Student: This site on LSm8, a subunit of the protein ring that binds U6 snRNA, mixes greasy side chains with exposed backbone and acidic residues. How does a binder cover the greasy parts without burying polar groups that have no partner?

The target sequence is: MTKCFLNEISGTVAVITSDGRMIVGTLKGFDQTINLILDESHERVFSSSQGVEQVVLGLYIVRGDNVAVIGEIDEETDSALDLGNIRAEPLNSVVH

The starting design, a 90-residue minibinder, is: GKYLKEYEEIVEKIKKEIFKNGGISIDKKPEYLANIPLTPPGASKEQKRAVGLMIDLIRLILLSKNKKLIKRYMKLFEEAAEEYEKLLNQ

Predicted complex (target, then binder):
């Protein structure tokens, strides 16, 4: 199944790790055990108190045993989002 | 336990918009992203990992336009939701 995801992905990839991080970057390479080499990468951190933080990682290797999902980000969608203004909803918001 | 239904309802709404209503316009996606609840307070470490995967998959669905991949992310969401439900019943 992992090969099918990689063959269908073009452009910017998003990697969801087993410890719950979302790492976004350009896929430069991978090996048989799905260790991923990402270029110009960052982690996206969502919170209720501030906008989405993009923590710069640069050239980054995601170990294959920590890869939960490999996905694709649509570049048009991503470039149009104002991440600094997206604040996640707190769970105690009953009315909404 | 109460948050599982919220995440499932959000995914069902997104599924309807993408496959029945012609997609979610880019200008509406920030509202959808903001409406995904964060990890419940008081959840065990294992529960936090499972629900974190569900949340990240919803985010990935909203950041994608490739319907074939979106269908795969939704199937993975269902598997993560089943695992989260098992952890809630322990």

Tutor: By matching each patch in shape and chemistry, which we can examine through substitutions in the binder, comparing each variant with the running best. All structures and binding outcomes here come from computer prediction, with nothing measured at the bench.

Student: What happens with L57G and Y73K?

Tutor: The pair is predicted to be very damaging, leaving no reliable binding arrangement. In the start, binder Leu57 rests on target Ile16 and Val69, while binder Tyr73 covers target Gly71 and hydrogen-bonds to the Glu72 backbone. Glycine removes a hydrophobic side chain and lysine replaces a flat ring with a flexible charge; either could be responsible.

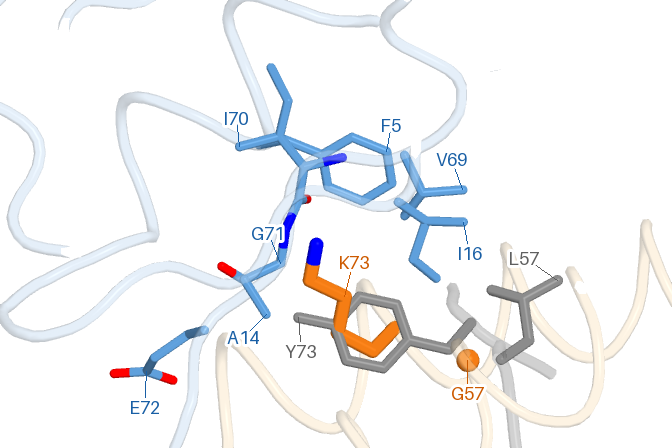
Y73K and L57G overlaid on the earlier pose near target Ile16, Val69, Gly71 and Glu72, with old side chains gray, new ones orange and target residues blue. In every panel, a dashed line is a polar contact in that particular model; the text follows the consensus of the predictions, so the two can differ.

Student: What about Y3D with L57M?

Tutor: This too is predicted to be severely damaging, and the binder's placement becomes uncertain. Aspartate is a poor substitute for the ring of binder Tyr3 against target Leu91. Methionine keeps position 57 hydrophobic but lacks leucine's branch, so shape may matter, though the two effects cannot be separated.

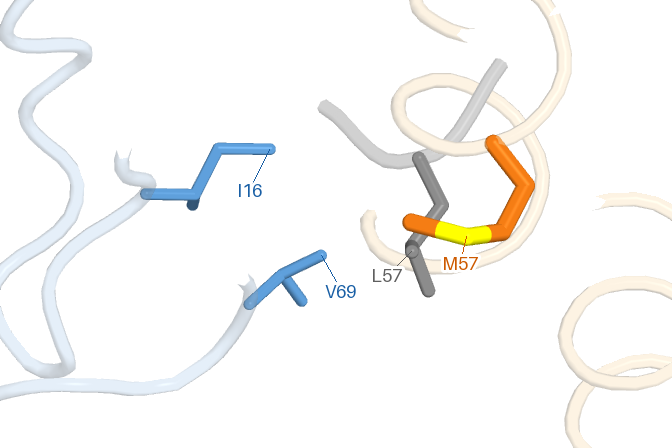
L57M beside target Ile16 and Val69.

Student: And A34L with L57Y?

Tutor: Heavy damage is predicted, with no trustworthy complex. Binder Ala34 has a backbone hydrogen bond to target Glu89, which leucine could in principle keep. Both substitutions add bulk, however, and tyrosine may crowd target Ile16 and Val69.

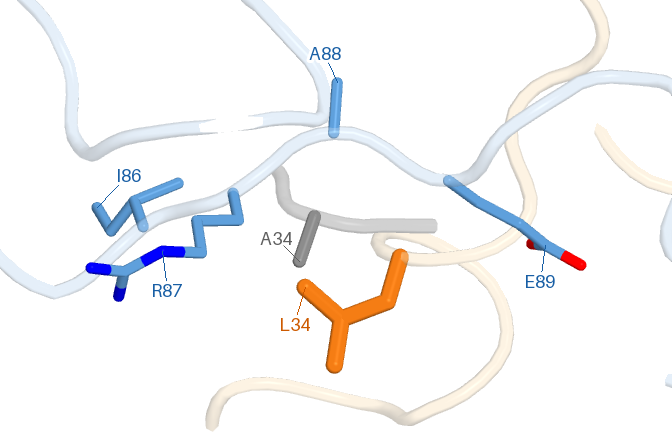
A34L overlaid on the earlier pose near target Ile86, Arg87, Ala88 and Glu89.

Student: How do I36L and Y73R fare?

Tutor: They are predicted to be highly damaging, and no dependable fit emerges. Binder Ile36 only grazes target Ala88 and Glu89, so I suspect the lost tyrosine more. Glycine has no side chain, making target Gly71 a natural resting place for a ring.

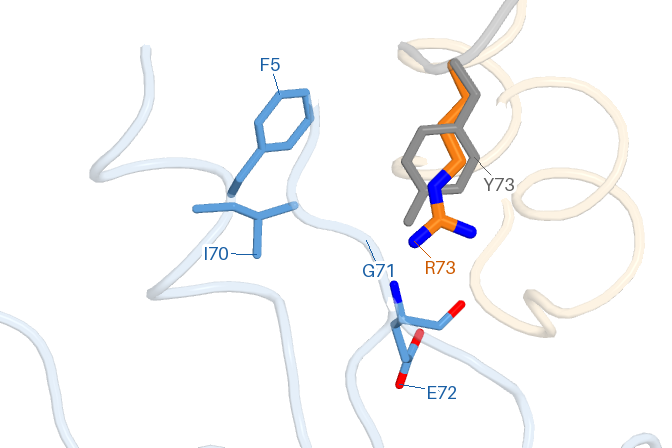
Y73R overlaid on the earlier pose near target Phe5, Ile70, Gly71 and Glu72.

Student: What does P30G with I36V do?

Tutor: The combination is predicted to be very damaging, leaving the docking unresolved. Binder Pro30 lies against target Leu81 and Ile86. Glycine gives up that nonpolar surface and may loosen the helix, while valine trims an already marginal contact.

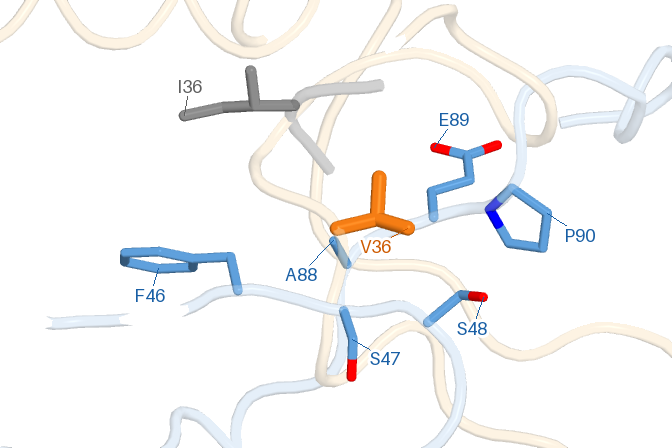
I36V overlaid on the earlier pose near target Phe46, Ser48, Ala88 and Glu89.

Student: Suppose we take R49M and L63V.

Tutor: The predicted effect is severely damaging, with no credible placement. Binder Arg49 merely brushes target Ser18, but binder Leu63 contacts target Ile73 and makes a backbone hydrogen bond with Asp74. Valine, shorter and less comfortable in a helix, might disturb both.

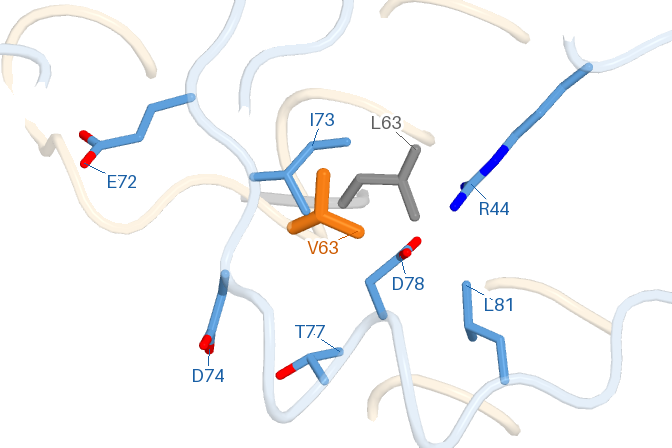
L63V near target Ile73, Asp74, Asp78 and Leu81.

Student: What of K65N and N66S?

Tutor: Together they are predicted to be strongly damaging, and the complex is poorly defined. Binder Lys65 forms salt bridges with target Asp74 and Glu76, which neutral asparagine cannot replace. Binder Asn66 has no consistent target partner, although it may shape the loop.

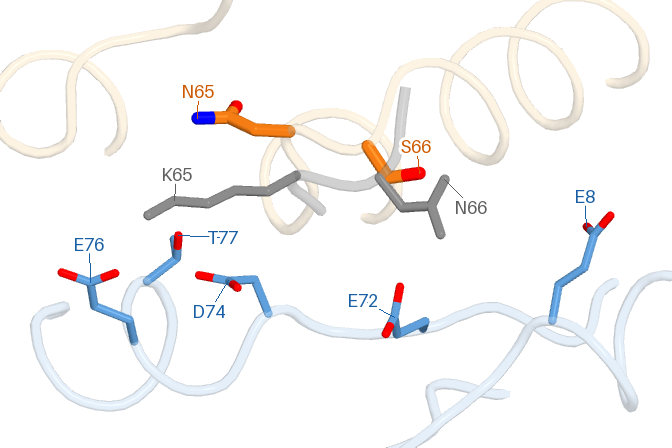
K65N and N66S overlaid on the earlier pose near target Glu72, Asp74 and Glu76.

Student: And Y3L with R59N?

Tutor: That variant is predicted to be very damaging, without a convincing bound structure. Binder Arg59 leans on target Phe46, and short, polar asparagine probably covers that ring poorly. Leucine also changes the shape facing target Leu91.

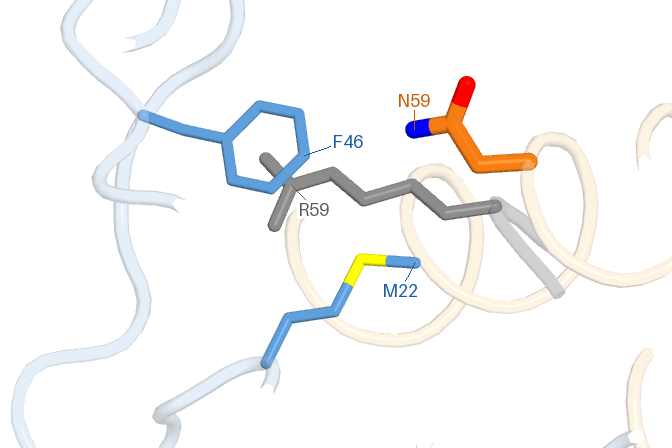
R59N beside target Met22 and Phe46.

Student: How about L53Y and L57A?

Tutor: The prediction is again highly damaging, with the binder's position in doubt. Binder Leu53 lightly touches target Ile16, Ala68 and Val69, next to the patch under binder Leu57. Enlarging one side chain apparently does not make up for shrinking its neighbor.

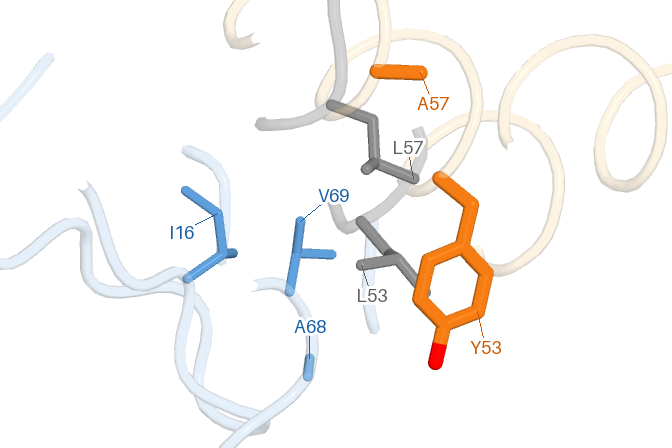
L53Y and L57A near target Ile16, Ala68 and Val69.

Student: What follows from L38P and D56N?

Tutor: This variant is predicted to be advantageous and becomes the running best. Binder Asp56 touched target Ile16 and Met22; asparagine keeps the Ile16 contact and hydrogen-bonds to the target Gly20 backbone. Unlike charged aspartate, its amide can donate to a carbonyl, which plausibly helps. Proline gives up leucine's contacts with target Ser47, Ser48 and Ala88 but may stiffen the loop, and binder Ile26 leaves target Glu76 and Thr77. Neither substitution can claim the gain alone.

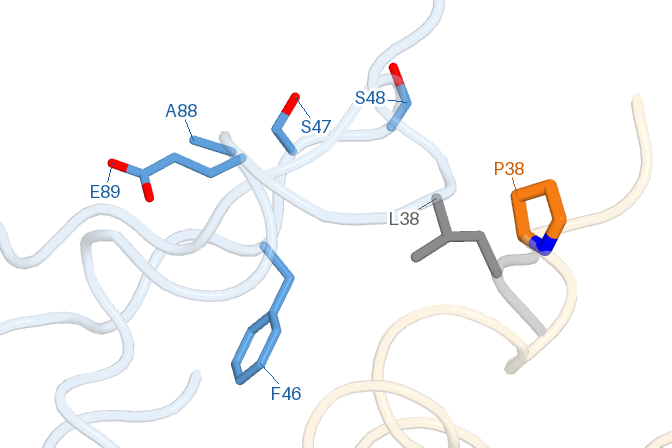
L38P near target Ser47, Ser48 and Ala88.

Student: On that background, what about R49Q and L60Y?

Tutor: They are predicted to be strongly damaging. Glutamine drops a faint contact with target Ser18. Tyrosine extends leucine's contact with target Gly71 to Ala14 and Val69, and hydrogen-bonds to the Glu72 backbone. Yet binder Leu57 loses target Ile16, and binder Leu76 loses target Val69. The larger ring may gain its contacts by displacing its neighbors.

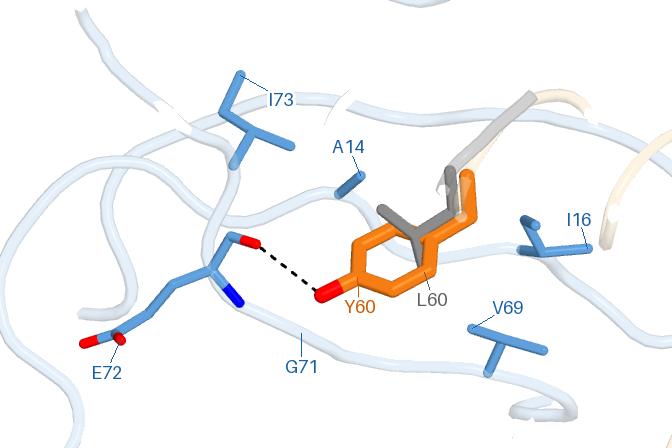
L60Y near target Ala14, Val69, Gly71 and Glu72.

Student: And R72M with Y73R?

Tutor: Major damage is predicted. Binder Arg72 lay against target Phe5 and hydrogen-bonded to the Met1 backbone, whereas methionine just skims Phe5. Arginine at binder position 73 only brushes target Gly71 and loses the bond to the Glu72 backbone. New contacts with target Leu91 evidently do not compensate.

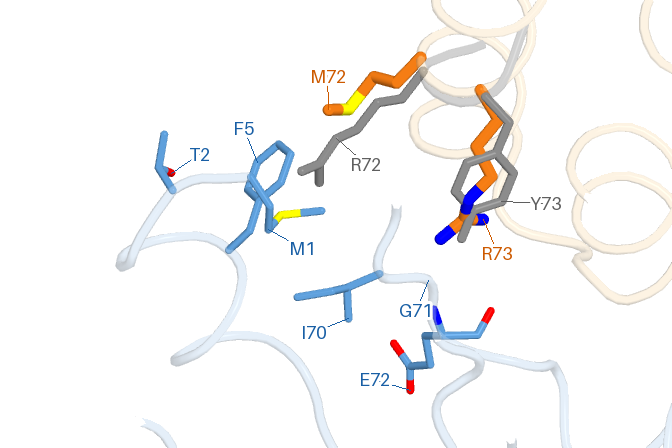
Y73R and R72M near target Met1, Phe5, Gly71 and Glu72.

Student: What about L57E and Y73H?

Tutor: They are predicted to be severely damaging, and no reliable arrangement remains. Glutamate would put a charge against hydrophobic target Ile16 and Val69. Histidine keeps a ring but may be too short to reach the target Glu72 backbone.

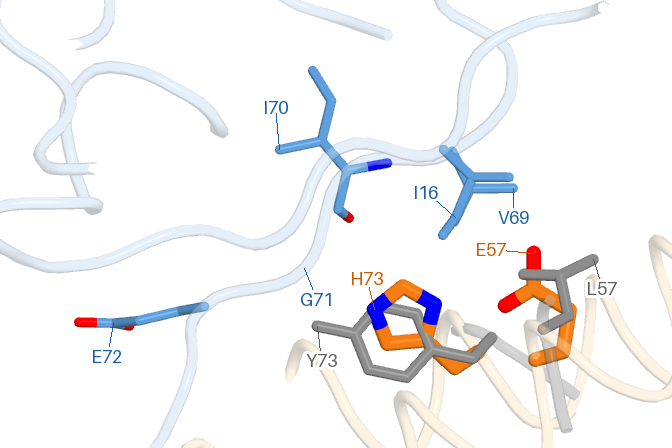
Y73H and L57E near target Ile16, Val69, Gly71 and Glu72.

Student: How do P30K and L53I turn out?

Tutor: These are predicted to be advantageous, and both carry forward into the running best. Lysine keeps proline's contacts with target Leu81 and Ile86, presumably through its hydrocarbon stem, and may suit the helix better. Isoleucine settles against target Ile16 and Ser18, where leucine made only glancing contacts. Binder Ile26, Leu33 and Arg49 also gain target Thr77, Leu81 and Asp19, respectively. Either substitution could drive this closer fit.

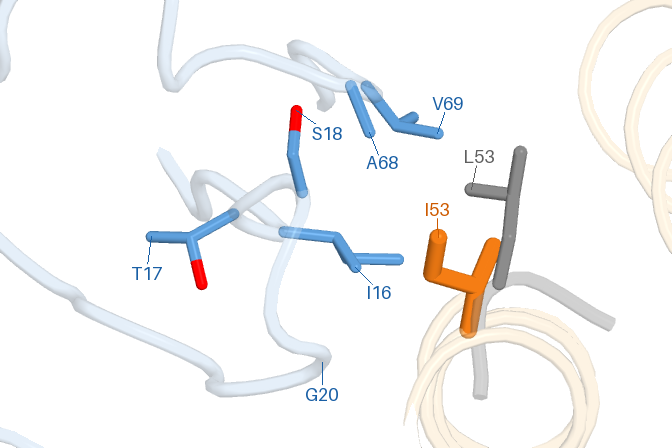
L53I near target Ile16, Ser18, Ala68 and Val69.

Student: What happens with L60Q and K65Y?

Tutor: The result is predicted to be very damaging, with the binding mode unsettled. Binder Leu60 now sits loosely over a largely nonpolar surface including target Ile16, Met22 and Val69, where glutamine might bury an unpaired amide. Tyrosine cannot reproduce the salt bridge from binder Lys65 to target Glu76.

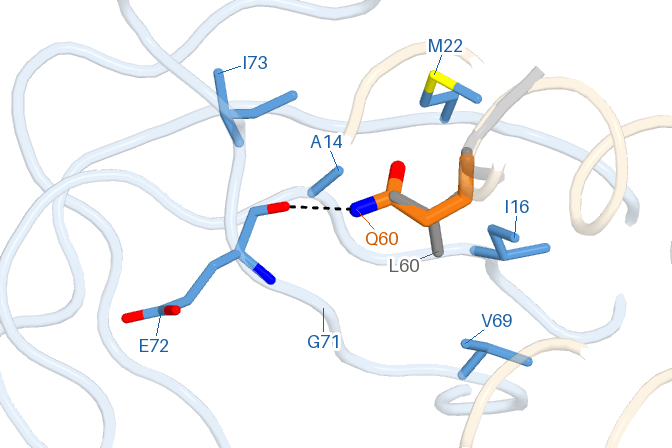
L60Q near target Ile16, Met22, Val69 and Gly71.

Student: And R59D with Y73V?

Tutor: This pairing is predicted to be heavily damaging. Aspartate keeps the contact with target Phe46, adds Met22 and forms a salt bridge with Arg44. But valine loses tyrosine's hold on target Gly71 and Glu72, binder Leu57 leaves target Val69, and binder Lys65 loses its bridge to target Glu76. Those losses seem to outweigh the new charge pair.

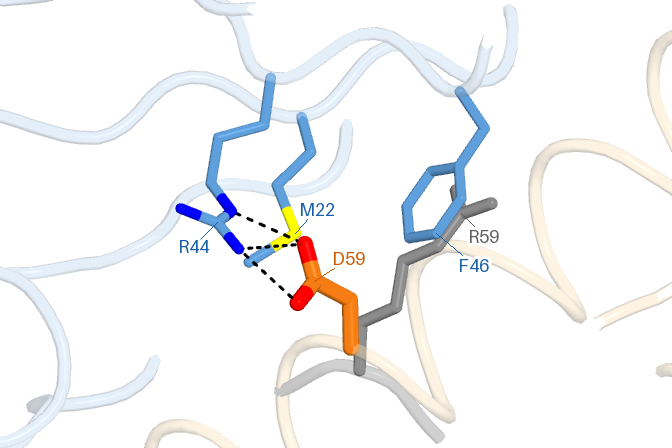
R59D near target Met22, Arg44 and Phe46.

Student: What do K48G and R59I do?

Tutor: They are predicted to be advantageous, so both join the running best. Binder position 48 has no consistent target contact before or after. Isoleucine stays against target Phe46, now joined there by binder Ile36 and Ile55, while binder Pro38 reaches target Ser48. Removing arginine's charge may let a hydrophobic cluster close around the ring, though glycine could contribute indirectly.

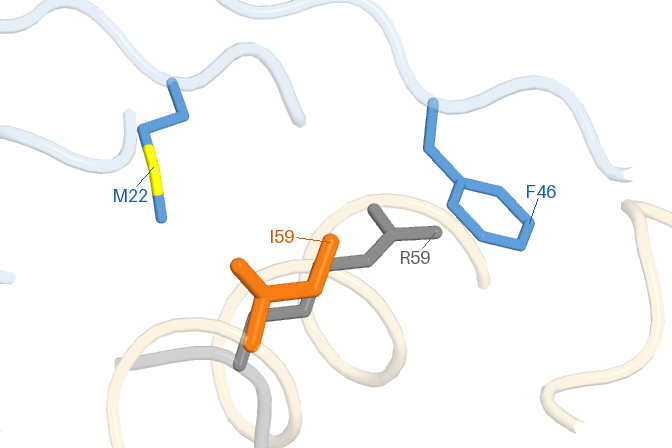
R59I beside target Met22 and Phe46.

Student: How about L57H and L76V?

Tutor: A strongly damaging effect is predicted, and the binder shifts. Histidine only grazes target Ile16 and Val69, and valine loses leucine's contact with Val69. The binder loop gains contacts with target Ile86 and Arg87 but lets go of Phe46 and Ser48. Weakening both contacts at Val69 may allow the slide.

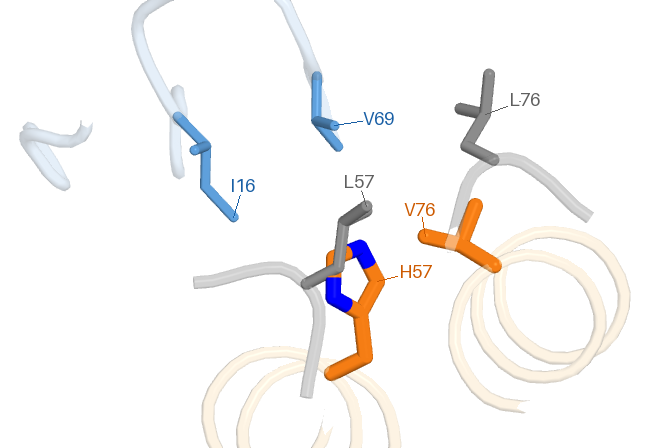
L57H and L76V near target Ile16 and Val69.

Student: And K29R with L63R?

Tutor: These are predicted to be very damaging. At binder position 29, arginine keeps lysine's contacts with target Thr77 and Leu81. At 63, it keeps the backbone bond to target Asp74 and gains a salt bridge with Asp78, but sits near the like charge of target Arg44. Binder Ile36 loses target Phe46, and binder Lys65 loses its bridge to target Asp74. Repulsion is a plausible cause, though unproven.

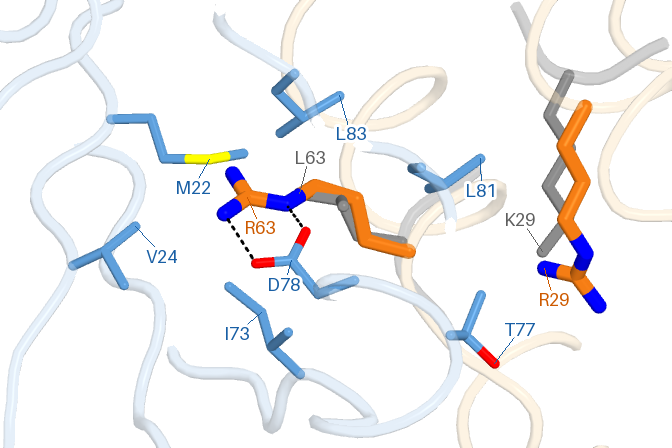
L63R and K29R near target Ile73, Thr77, Asp78 and Leu81.

Student: Which design is best overall?

Tutor: The one carrying P30K, L38P, K48G, L53I, D56N and R59I. It is predicted to bind far better than the start, with a confidently modelled interface.

Its sequence is: GKYLKEYEEIVEKIKKEIFKNGGISIDKKKEYLANIPPTPPGASKEQGRAVGIMINLIILILLSKNKKLIKRYMKLFEEAAEEYEKLLNQ

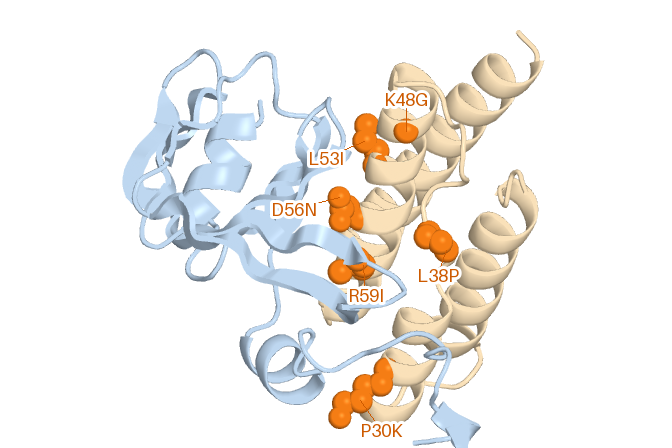
The whole final complex, with the target pale blue, the binder pale orange and side chains that differ from the start as orange spheres.

Student: So what does this target want from a binder?

Tutor: Substitutions came in pairs, so individual preferences are inferences. The predictions favor branched hydrophobic side chains over the target's strands: binder Ile53 and Leu57 at Ile16, Leu57 and Leu76 at Val69, and Leu60 nearby. They also favor binder Ile36, Ile55 and Ile59 around target Phe46, Leu63 against target Ile73, and nonpolar surface from positions 26, 29, 30 and 33 along target Leu81.

Polar groups are favored where they have a definite partner: binder Asn56 at the target Gly20 backbone, Tyr73 covering target Gly71 and bonding to the Glu72 backbone, and Lys65 at target Asp74 and Glu76. The predictions argue against replacing binder Leu57 or Tyr73, putting a bulky ring or polar group at position 60, placing positive charge near target Arg44, and trading established hydrophobic contacts for a new hydrogen bond or salt bridge.